# Shaping a minibinder for a bacterial acetyltransferase

Let us begin with a phenylalanine. It sits on a helix of our target, a bacterial acetyltransferase, and offers an aromatic ring near a glycine-rich loop. Facing this site is a minibinder of 91 residues.

Here is the target: MADIKQGDHKFYTGEDENNPETVITYNDVSDDQIEINHTGVPSEMGGQGLGTALVEAVVNYARDNGKKVSATCPFAAKVIEKHPEFQDVYKG

And here is the starting binder: DLFSEETIRKAAKLFAKAAGSPEYEDLARSYLKRLGERNREAARRFLAINEYDGDYVFMLLEDAIKEKGKPVSEKFVEAVLREVMRNLGLL

Predicted complex (target, then binder):
């Protein structure tokens, strides 16, 4: 896992949680379900797998904490749909 | 001007990366400039999305490209970018 760090309802890269280079955020739906609502990867960093790594970080967090994952973020939804290994925690 | 040269350049570079050749960069840049003259709002919104959602745009570009041959042409670049914009709800 490259330089992805956990913040408050997010995972991110960069030195400043409040001004990250890349980011994925989620909100709590219930005690055992989270929902990914945003990903941000700037254009010049696109196509390097960074967004997929951010989704993976959320999926691993959910798995390690007994939670399920849904997504309103269209990128995250497509990533999970393309990656069978993320789907053990996915509720759509 | 609604477009900066920098935002257009970034989008064109992402296209060329998805298409697998730097030859596409100038074609994509030219198309985006022409799009700004014909449909300013769609062009502005696409460039804004491209700034924040670079991996989503890249994924849509890849999906659109794999269904087409890859001639180095304005028609190919236009077809790909129009498909991406339709998927983003912009056209």
């Amino acid at each position: 896992m490259a330089d992805i760090k956990q913040g408050d309802h997010k995972f991110y890269t960069g030195e400043d949680e409040n001004n990250p280079e890349t980011v994925i955020t989620y909100n709590d739906v219930s005690d055992d379900q989270i929902e990914i609502n945003h990903t941000g990867v700037p254009s010049e960093m696109g196509g390097q797998g960074l967004g997929t790594a951010l989704v993976e970080a959320v999926v691993n967090y959910a798995r390690d904490n007994g939670k399920k994952v849904s997504a309103t973020c269209p990128f995250a939804a497509k990533v999970i749909e393309k990656h069978p290994e993320f789907q053990d925690v996915y509720k759509g | 001007d609604l477009f900066s040269e920098e935002t257009i350049r970034k989008a064109a570079k992402l296209f060329a990366k998805a298409a697998g050749s730097p030859e596409y960069e100038d074609l994509a840049r030219s198309y985006l400039k022409r799009l700004g003259e014909r449909n300013r709002e769609a062009a502005r919104r696409f460039l804004a999305i491209n700034e924040y959602d670079g991996d989503y745009v890249f994924m849509l570009l890849e999906d659109a490209i794999k269904e087409k041959g890859k001639p180095v042409s304005e028609k190919f670049v236009e077809a790909v970018l129009r498909e991406v914009m339709r998927n983003l709800g912009l056209l």

Every structure and binding outcome we discuss comes from a prediction model, and none is measured.

The binder's first helix lies along target residues Ser43 to Gly47. The end of its third helix meets target Val41 and Ser43, and its fourth helix reaches that phenylalanine, Phe75. Each candidate adds mutations to the best binder so far, which we call the reference. Mutated residues always belong to the binder.

## Alanine in place of Glu51, tyrosine in place of Phe58

Glu51, in the third helix, sits near another negative charge, target Glu44. Phe58, in the fourth, rests against target Gly47.

The pair is predicted to be neutral, so the reference stays. Ala51 makes a backbone hydrogen bond with target Ser43, and Tyr58 still covers Gly47. Removing the like charge brings no evident gain here.

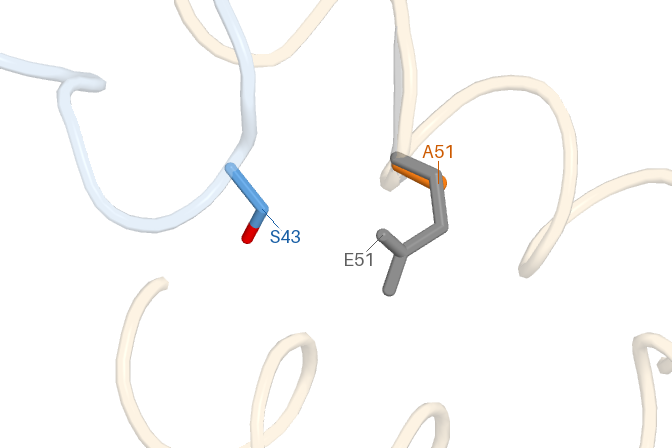
Alanine in place of Glu51 near target Ser43, with the old side chain gray, the new one orange and the target blue. Each close-up shows one of several predicted models, with close polar atoms joined by dashes; some don't hold up in repeat predictions, and the text doesn't count them.

## Arginine in place of both Asp53 and Asp63

Asp53, in a loop, grazes target Thr39 and Val41. Asp63, in the fourth helix, forms a salt bridge with target Lys82.

Predicted affinity decreases sharply, and the binder can no longer be placed reliably. Arg63 would put a positive charge opposite a lysine, a plausible cause, though Arg53 may contribute too.

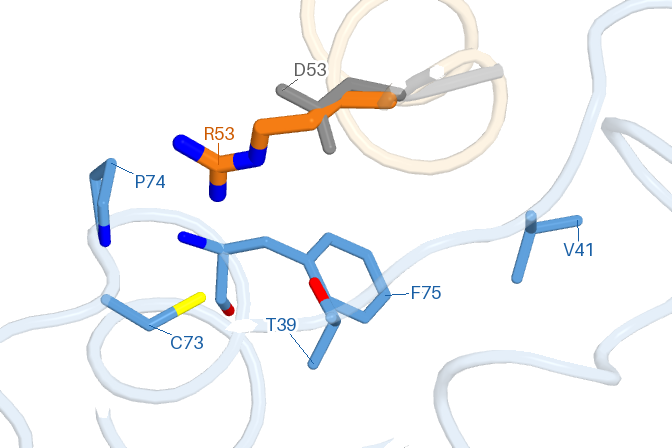
Arginine in place of Asp53, overlaid on the reference pose near target Thr39, Val41 and Phe75.

## Methionine in place of Leu14, arginine in place of Glu51 and Met59, glutamate in place of Tyr56

Leu14, in the first helix, touches target Gly46, and Glu51 neighbors target Glu44. From the fourth helix, Tyr56 and Met59 lie against target Phe75 and Lys78, with the tyrosine also reaching Pro74.

This candidate is predicted to be strongly deleterious, with no dependable binding geometry. Perhaps the charges at positions 56 and 59 are costly to remove from water against a largely nonpolar patch.

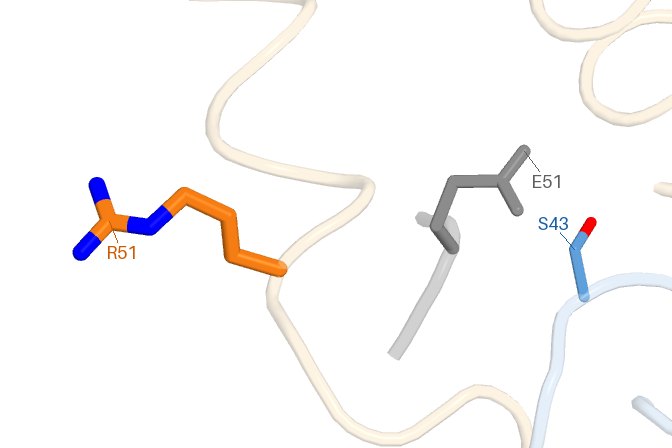
Arginine in place of Glu51, overlaid on the reference pose beside target Ser43.

## Lysine in place of Arg29, histidine in place of Tyr52, glutamate in place of Asp53, tyrosine in place of Phe58

Arg29, in the second helix, has no lasting target contact. Tyr52 ends the third helix with a backbone hydrogen bond to target Val41. Asp53 brushes target Thr39 and Val41, and Phe58 covers target Gly47.

Predicted affinity increases greatly, and this becomes the reference. His52 and Tyr58 preserve the old contacts, Lys29 makes none, and Glu53 now also skims target His38. The close approach of Glu51 to target Glu44 disappears. Less repulsion and glutamate's longer reach may help, but we cannot credit any single mutation.

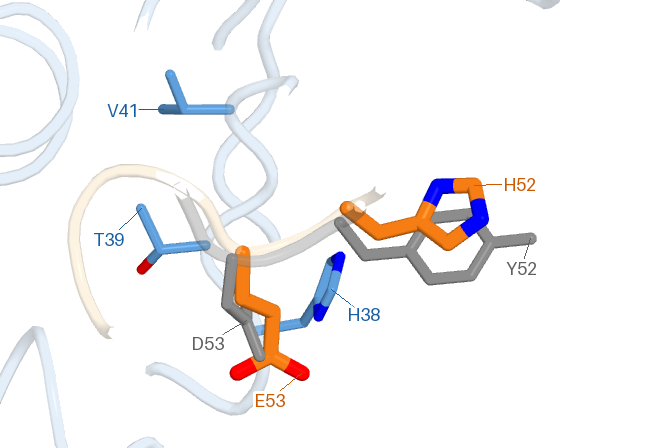
Histidine in place of Tyr52 and glutamate in place of Asp53, with target His38, Thr39 and Val41.

## Valine in place of Lys17, glutamate in place of Asp55

Lys17, in the first helix, hydrogen-bonds to the backbone of target Gly46 and touches Gly47. Asp55, in the fourth, nestles against target Val41 and Phe75 while bonding to the backbone of Gly47 and Gly51.

We see a large decrease in predicted affinity. Val17 loses contact, Glu55 trades the bond to target Gly51 for one to Gly49, and Tyr58 gains contact with target Gly46. Valine's side chain cannot hydrogen-bond, and glutamate may be too long for this niche; either could explain the loss.

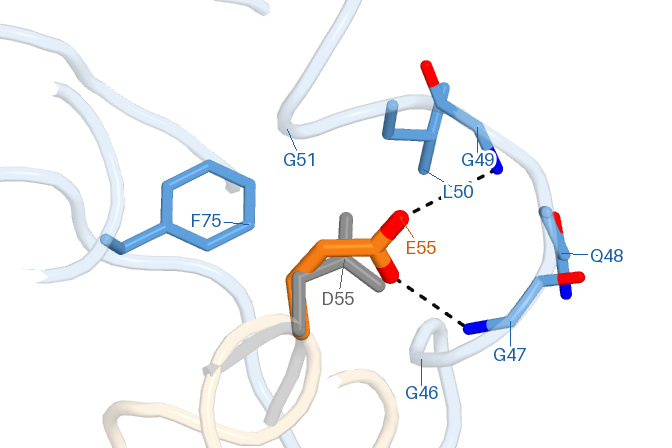
Glutamate in place of Asp55, with target Gly46 through Gly51 and Phe75.

## Asparagine in place of Thr7, glutamate in place of Arg44, tyrosine in place of His52, proline in place of Val72

Of these, only His52 steadily engages the target, through its backbone bond to Val41. Thr7 and Arg44 lie in helices, Val72 in a loop.

The combination is predicted to be deleterious. Tyr52 keeps the bond and the others gain no partners, so the contacts leave this result unexplained.

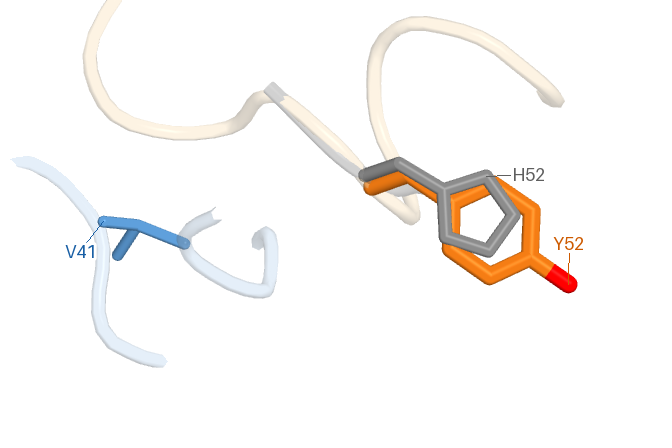
Tyrosine in place of His52, beside target Val41.

## Alanine in place of Leu14, valine in place of Glu53

Leu14 leans on target Gly46, while Glu53 lightly meets target His38, Thr39 and Val41.

Predicted affinity decreases steeply, and the binder's position becomes uncertain. Alanine may be too short to cover the glycine, and branched valine may suit the binder's loop poorly.

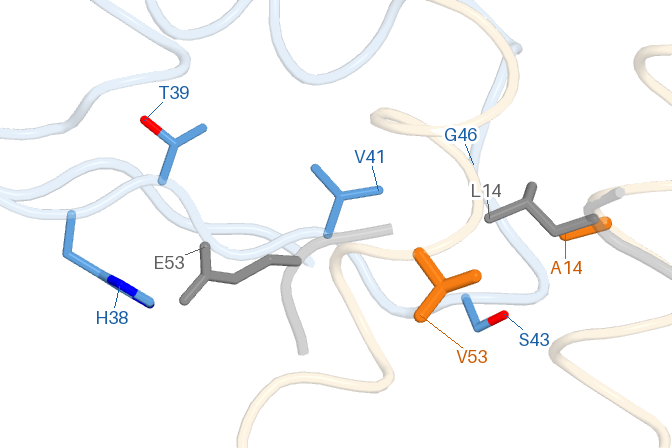
Valine in place of Glu53 and alanine in place of Leu14, overlaid on the reference pose near target His38, Val41 and Gly46.

## Isoleucine in place of His52, asparagine in place of Gly54, tryptophan in place of Met59

His52 and Gly54, which starts the fourth helix, both pair their backbones with that of target Val41. Met59 contacts target Phe75 and Lys78.

Together these are predicted to be highly deleterious, and no trustworthy complex emerges. A side chain at position 54 could obstruct the close backbone approach, while tryptophan could crowd the space that flexible methionine fills.

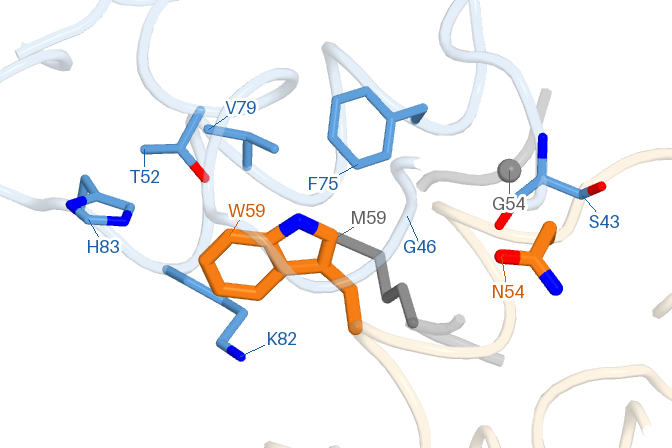
Tryptophan in place of Met59 and asparagine in place of Gly54, with target Ser43, Gly46, Phe75 and Val79.

## Serine in place of Ala11, histidine in place of Lys17, isoleucine in place of Glu53, asparagine in place of Asp55

Ala11, in the first helix, just reaches target Ser43, and Glu53 skims the target around Thr39. Lys17 and Asp55 hydrogen-bond to the glycine-rich stretch.

The predicted effect is severely deleterious, leaving the docking unresolved. Asparagine has aspartate's size without its charge, so it may hold backbone NH groups less well, although the accompanying mutations cloud that reading.

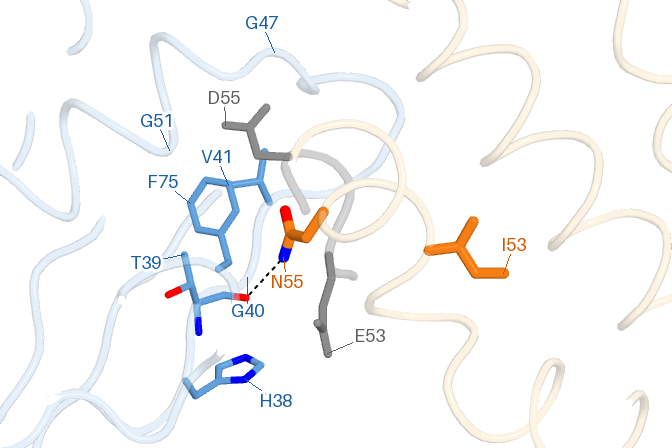
Asparagine in place of Asp55 and isoleucine in place of Glu53, with target His38, Val41, Gly47, Gly51 and Phe75.

## Serine in place of Leu2, arginine in place of Glu41 and Lys70

Leu2 and Lys70 lie in loops and Glu41 in the third helix, all without persistent target contacts.

These mutations are predicted to be beneficial, and all three join the reference. The new residues do not engage the target either. An effect on the binder's own fold is possible, but the contacts offer no explanation.

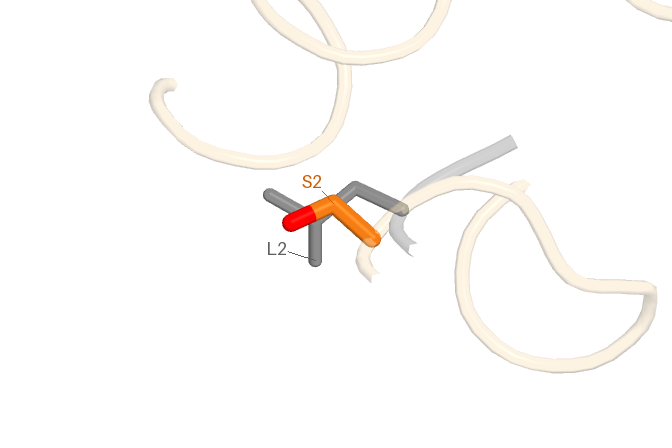
Serine in place of Leu2, with no target residue near enough to draw.

## Glutamate in place of Lys17, tyrosine in place of Asp55, isoleucine in place of Tyr56

Lys17 and Asp55 bond to the backbone of the target's glycines, and Tyr56 now rests on target Pro74 and Phe75.

Predicted affinity decreases greatly, with no credible arrangement to inspect. Glutamate cannot donate lysine's hydrogen bond, and tyrosine probably overfills the aspartate's niche. Losing the ring at position 56 may add to the cost.

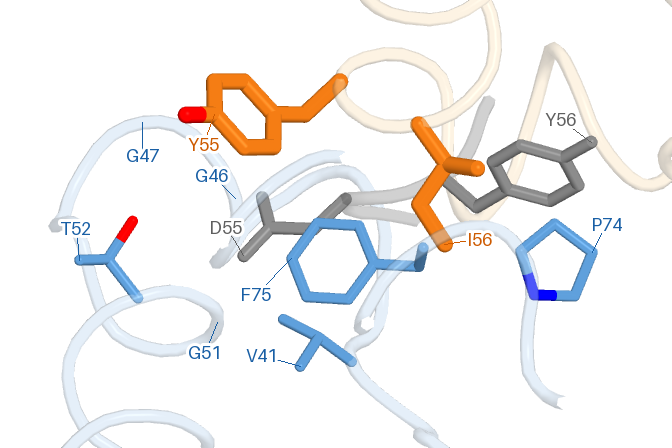
Tyrosine in place of Asp55 and isoleucine in place of Tyr56, with target Val41, Gly47, Pro74 and Phe75.

## Glycine in place of Ala11, phenylalanine in place of Asp55, arginine in place of Met59

Ala11 grazes target Ser43. Asp55 and Met59 both meet target Phe75, with the aspartate also bonding to Gly47 and Gly51.

The set is predicted to be very deleterious, and the binder finds no clear seat. Phenylalanine's ring cannot replace those hydrogen bonds, arginine may be too polar for methionine's position, and glycine may loosen the first helix.

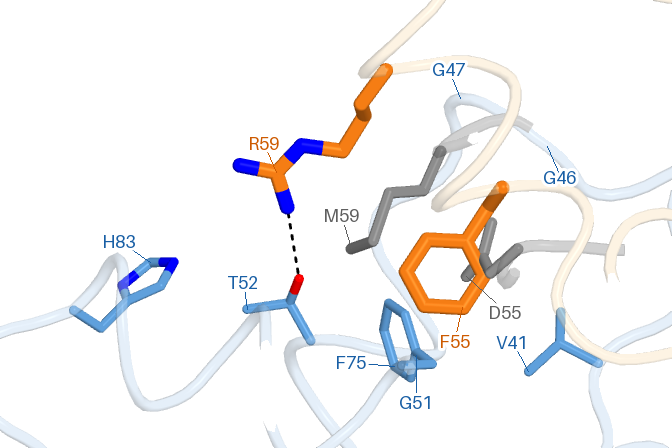
Phenylalanine in place of Asp55 and arginine in place of Met59, with target Val41, Gly47, Gly51 and Phe75.

## Valine in place of Lys10, threonine in place of Tyr58

Lys10, in the first helix, forms a salt bridge with target Glu44 and a backbone hydrogen bond to Ser43. Tyr58 lies over target Gly47.

A large decrease in predicted affinity follows, and the complex is too uncertain to read. Both replacements are short and branched, so the binder probably loses the salt bridge along with its flat cover for the glycine.

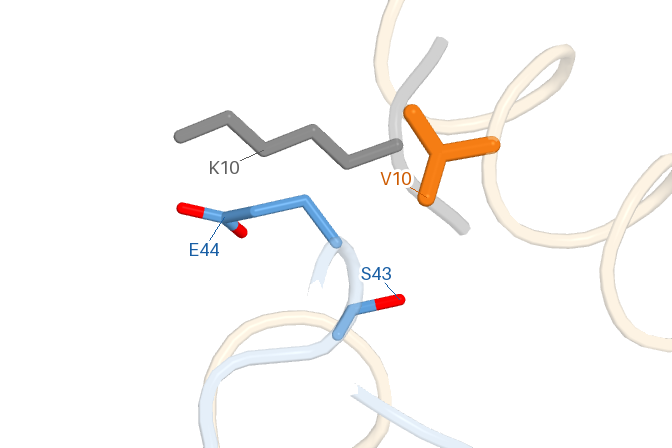
Valine in place of Lys10, with target Ser43 and Glu44.

## Leucine in place of Asn50, asparagine in place of Gly54

Asn50, in the third helix, hydrogen-bonds to target Ser43, and Gly54 to the backbone of target Val41.

The pair is predicted to be strongly deleterious, without a reliable placement. Leucine lacks asparagine's polar amide, and crowding at position 54 is again a possible cause.

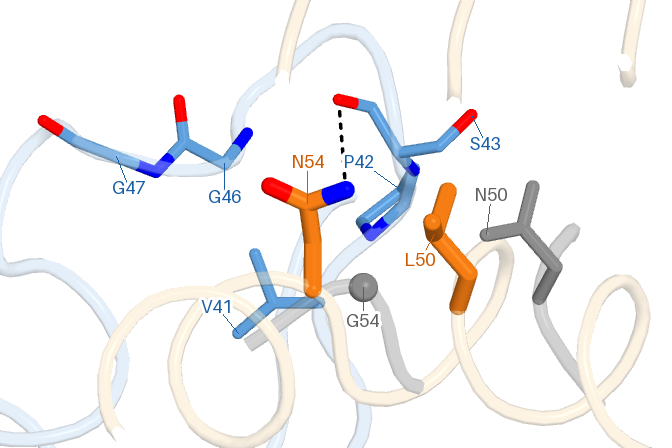
Asparagine in place of Gly54 and leucine in place of Asn50, with target Val41, Pro42 and Ser43.

## Proline in place of Ser2, asparagine in place of Val72, glutamate in place of Lys75

Ser2 and Val72 occupy loops, and Lys75 the binder's fifth helix. None consistently touches the target.

Predicted affinity decreases. The replacements make no steady contacts either, so the interface gives us no reason.

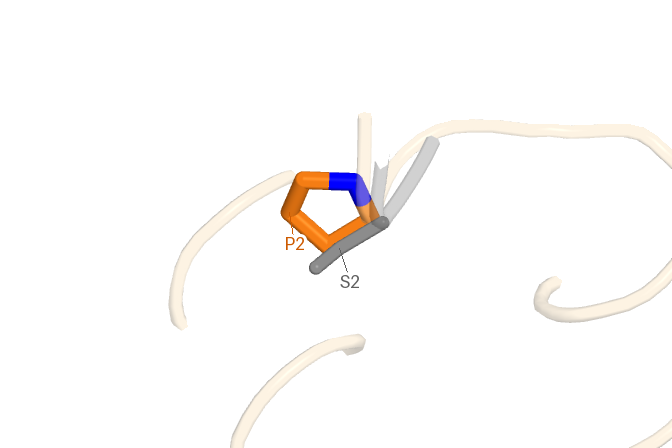
Proline in place of Ser2, with no target residue within drawing range.

## Tryptophan in place of Asn50, serine in place of His52, asparagine in place of Gly54

Asn50 bonds to target Ser43, while His52 and Gly54 hold the backbone of target Val41.

Here predicted affinity decreases sharply, and no convincing bound structure remains. Every candidate carrying Asn54 fares this way, which suggests that glycine matters, but that mutation never appears alone. Bulky Trp50 could also interfere.

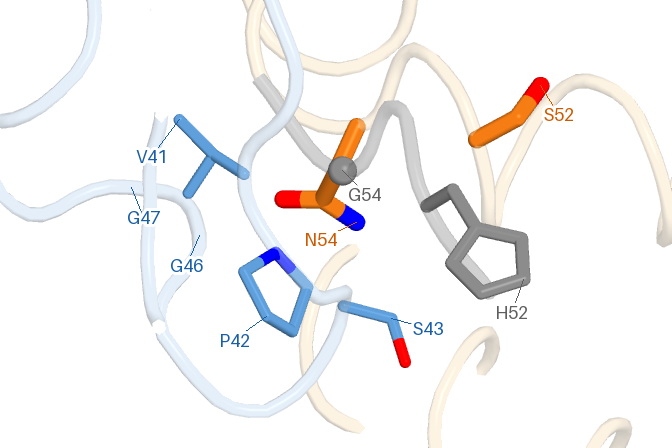
Asparagine in place of Gly54 and serine in place of His52, with target Val41, Ser43 and Gly46.

## Serine in place of Asp1, tryptophan in place of Tyr56

Asp1, at the chain's tip, has no stable target partner. Tyr56 sits against target Pro74 and Phe75.

The candidate is predicted to be beneficial and becomes the reference. Trp56 keeps both partners, while Ser1 gains none. The broader ring may cover the nonpolar patch better, though we cannot separate the two mutations.

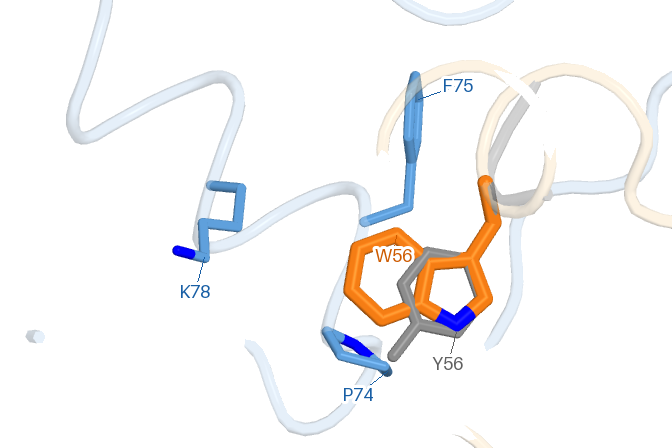
Tryptophan in place of Tyr56, with target Pro74, Phe75 and Lys78.

## What this target wants from a binder

That last candidate is the best overall, with predicted affinity far above the starting binder's. It carries forward Ser1, Ser2, Lys29, Arg41, His52, Glu53, Trp56, Tyr58 and Arg70.

Here is its sequence: SSFSEETIRKAAKLFAKAAGSPEYEDLAKSYLKRLGERNRRAARRFLAINEHEGDWVYMLLEDAIKEKGRPVSEKFVEAVLREVMRNLGLL

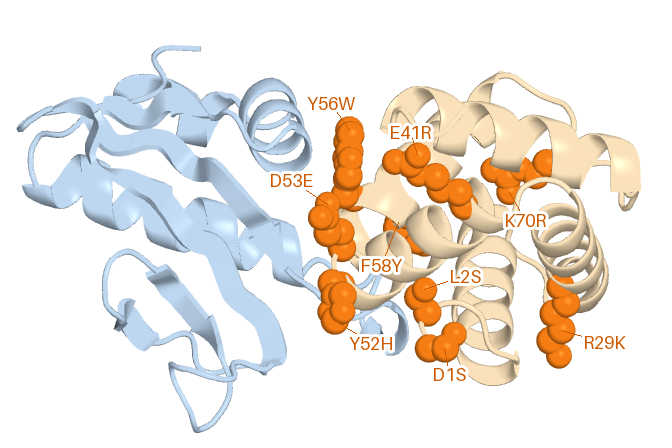
The final complex, with the target pale blue, the binder pale orange and side chains that differ from the start as orange spheres.

The predictions favor a binder that satisfies the target's exposed backbone. His52 and Gly54 pair with target Val41, Asp55 bonds to target Gly47 and Gly51, and Lys17 to target Gly46. That suggests keeping glycine at 54, a short acid at 55 and a long hydrogen-bond donor at 17. Nearby, polar Asn50 and the backbone of Glu51 engage target Ser43, while positive Lys10 meets target Glu44.

Around these bonds, the predictions favor close nonpolar contact: leucine at 14 and an aromatic ring at 58 over the target's glycines, a broad ring at 56 against target Pro74 and Phe75, and flexible methionine at 59. The starting salt bridge from Asp63 to target Lys82 is absent from the final interface.

They disfavor candidates that add charge at 56 or 59, replace Gly54 or Asp55, or shorten the side chains at 10, 14, 17 or 58. Because mutations always arrive in groups, each preference is an inference, and changes outside the interface also move predicted affinity in both directions.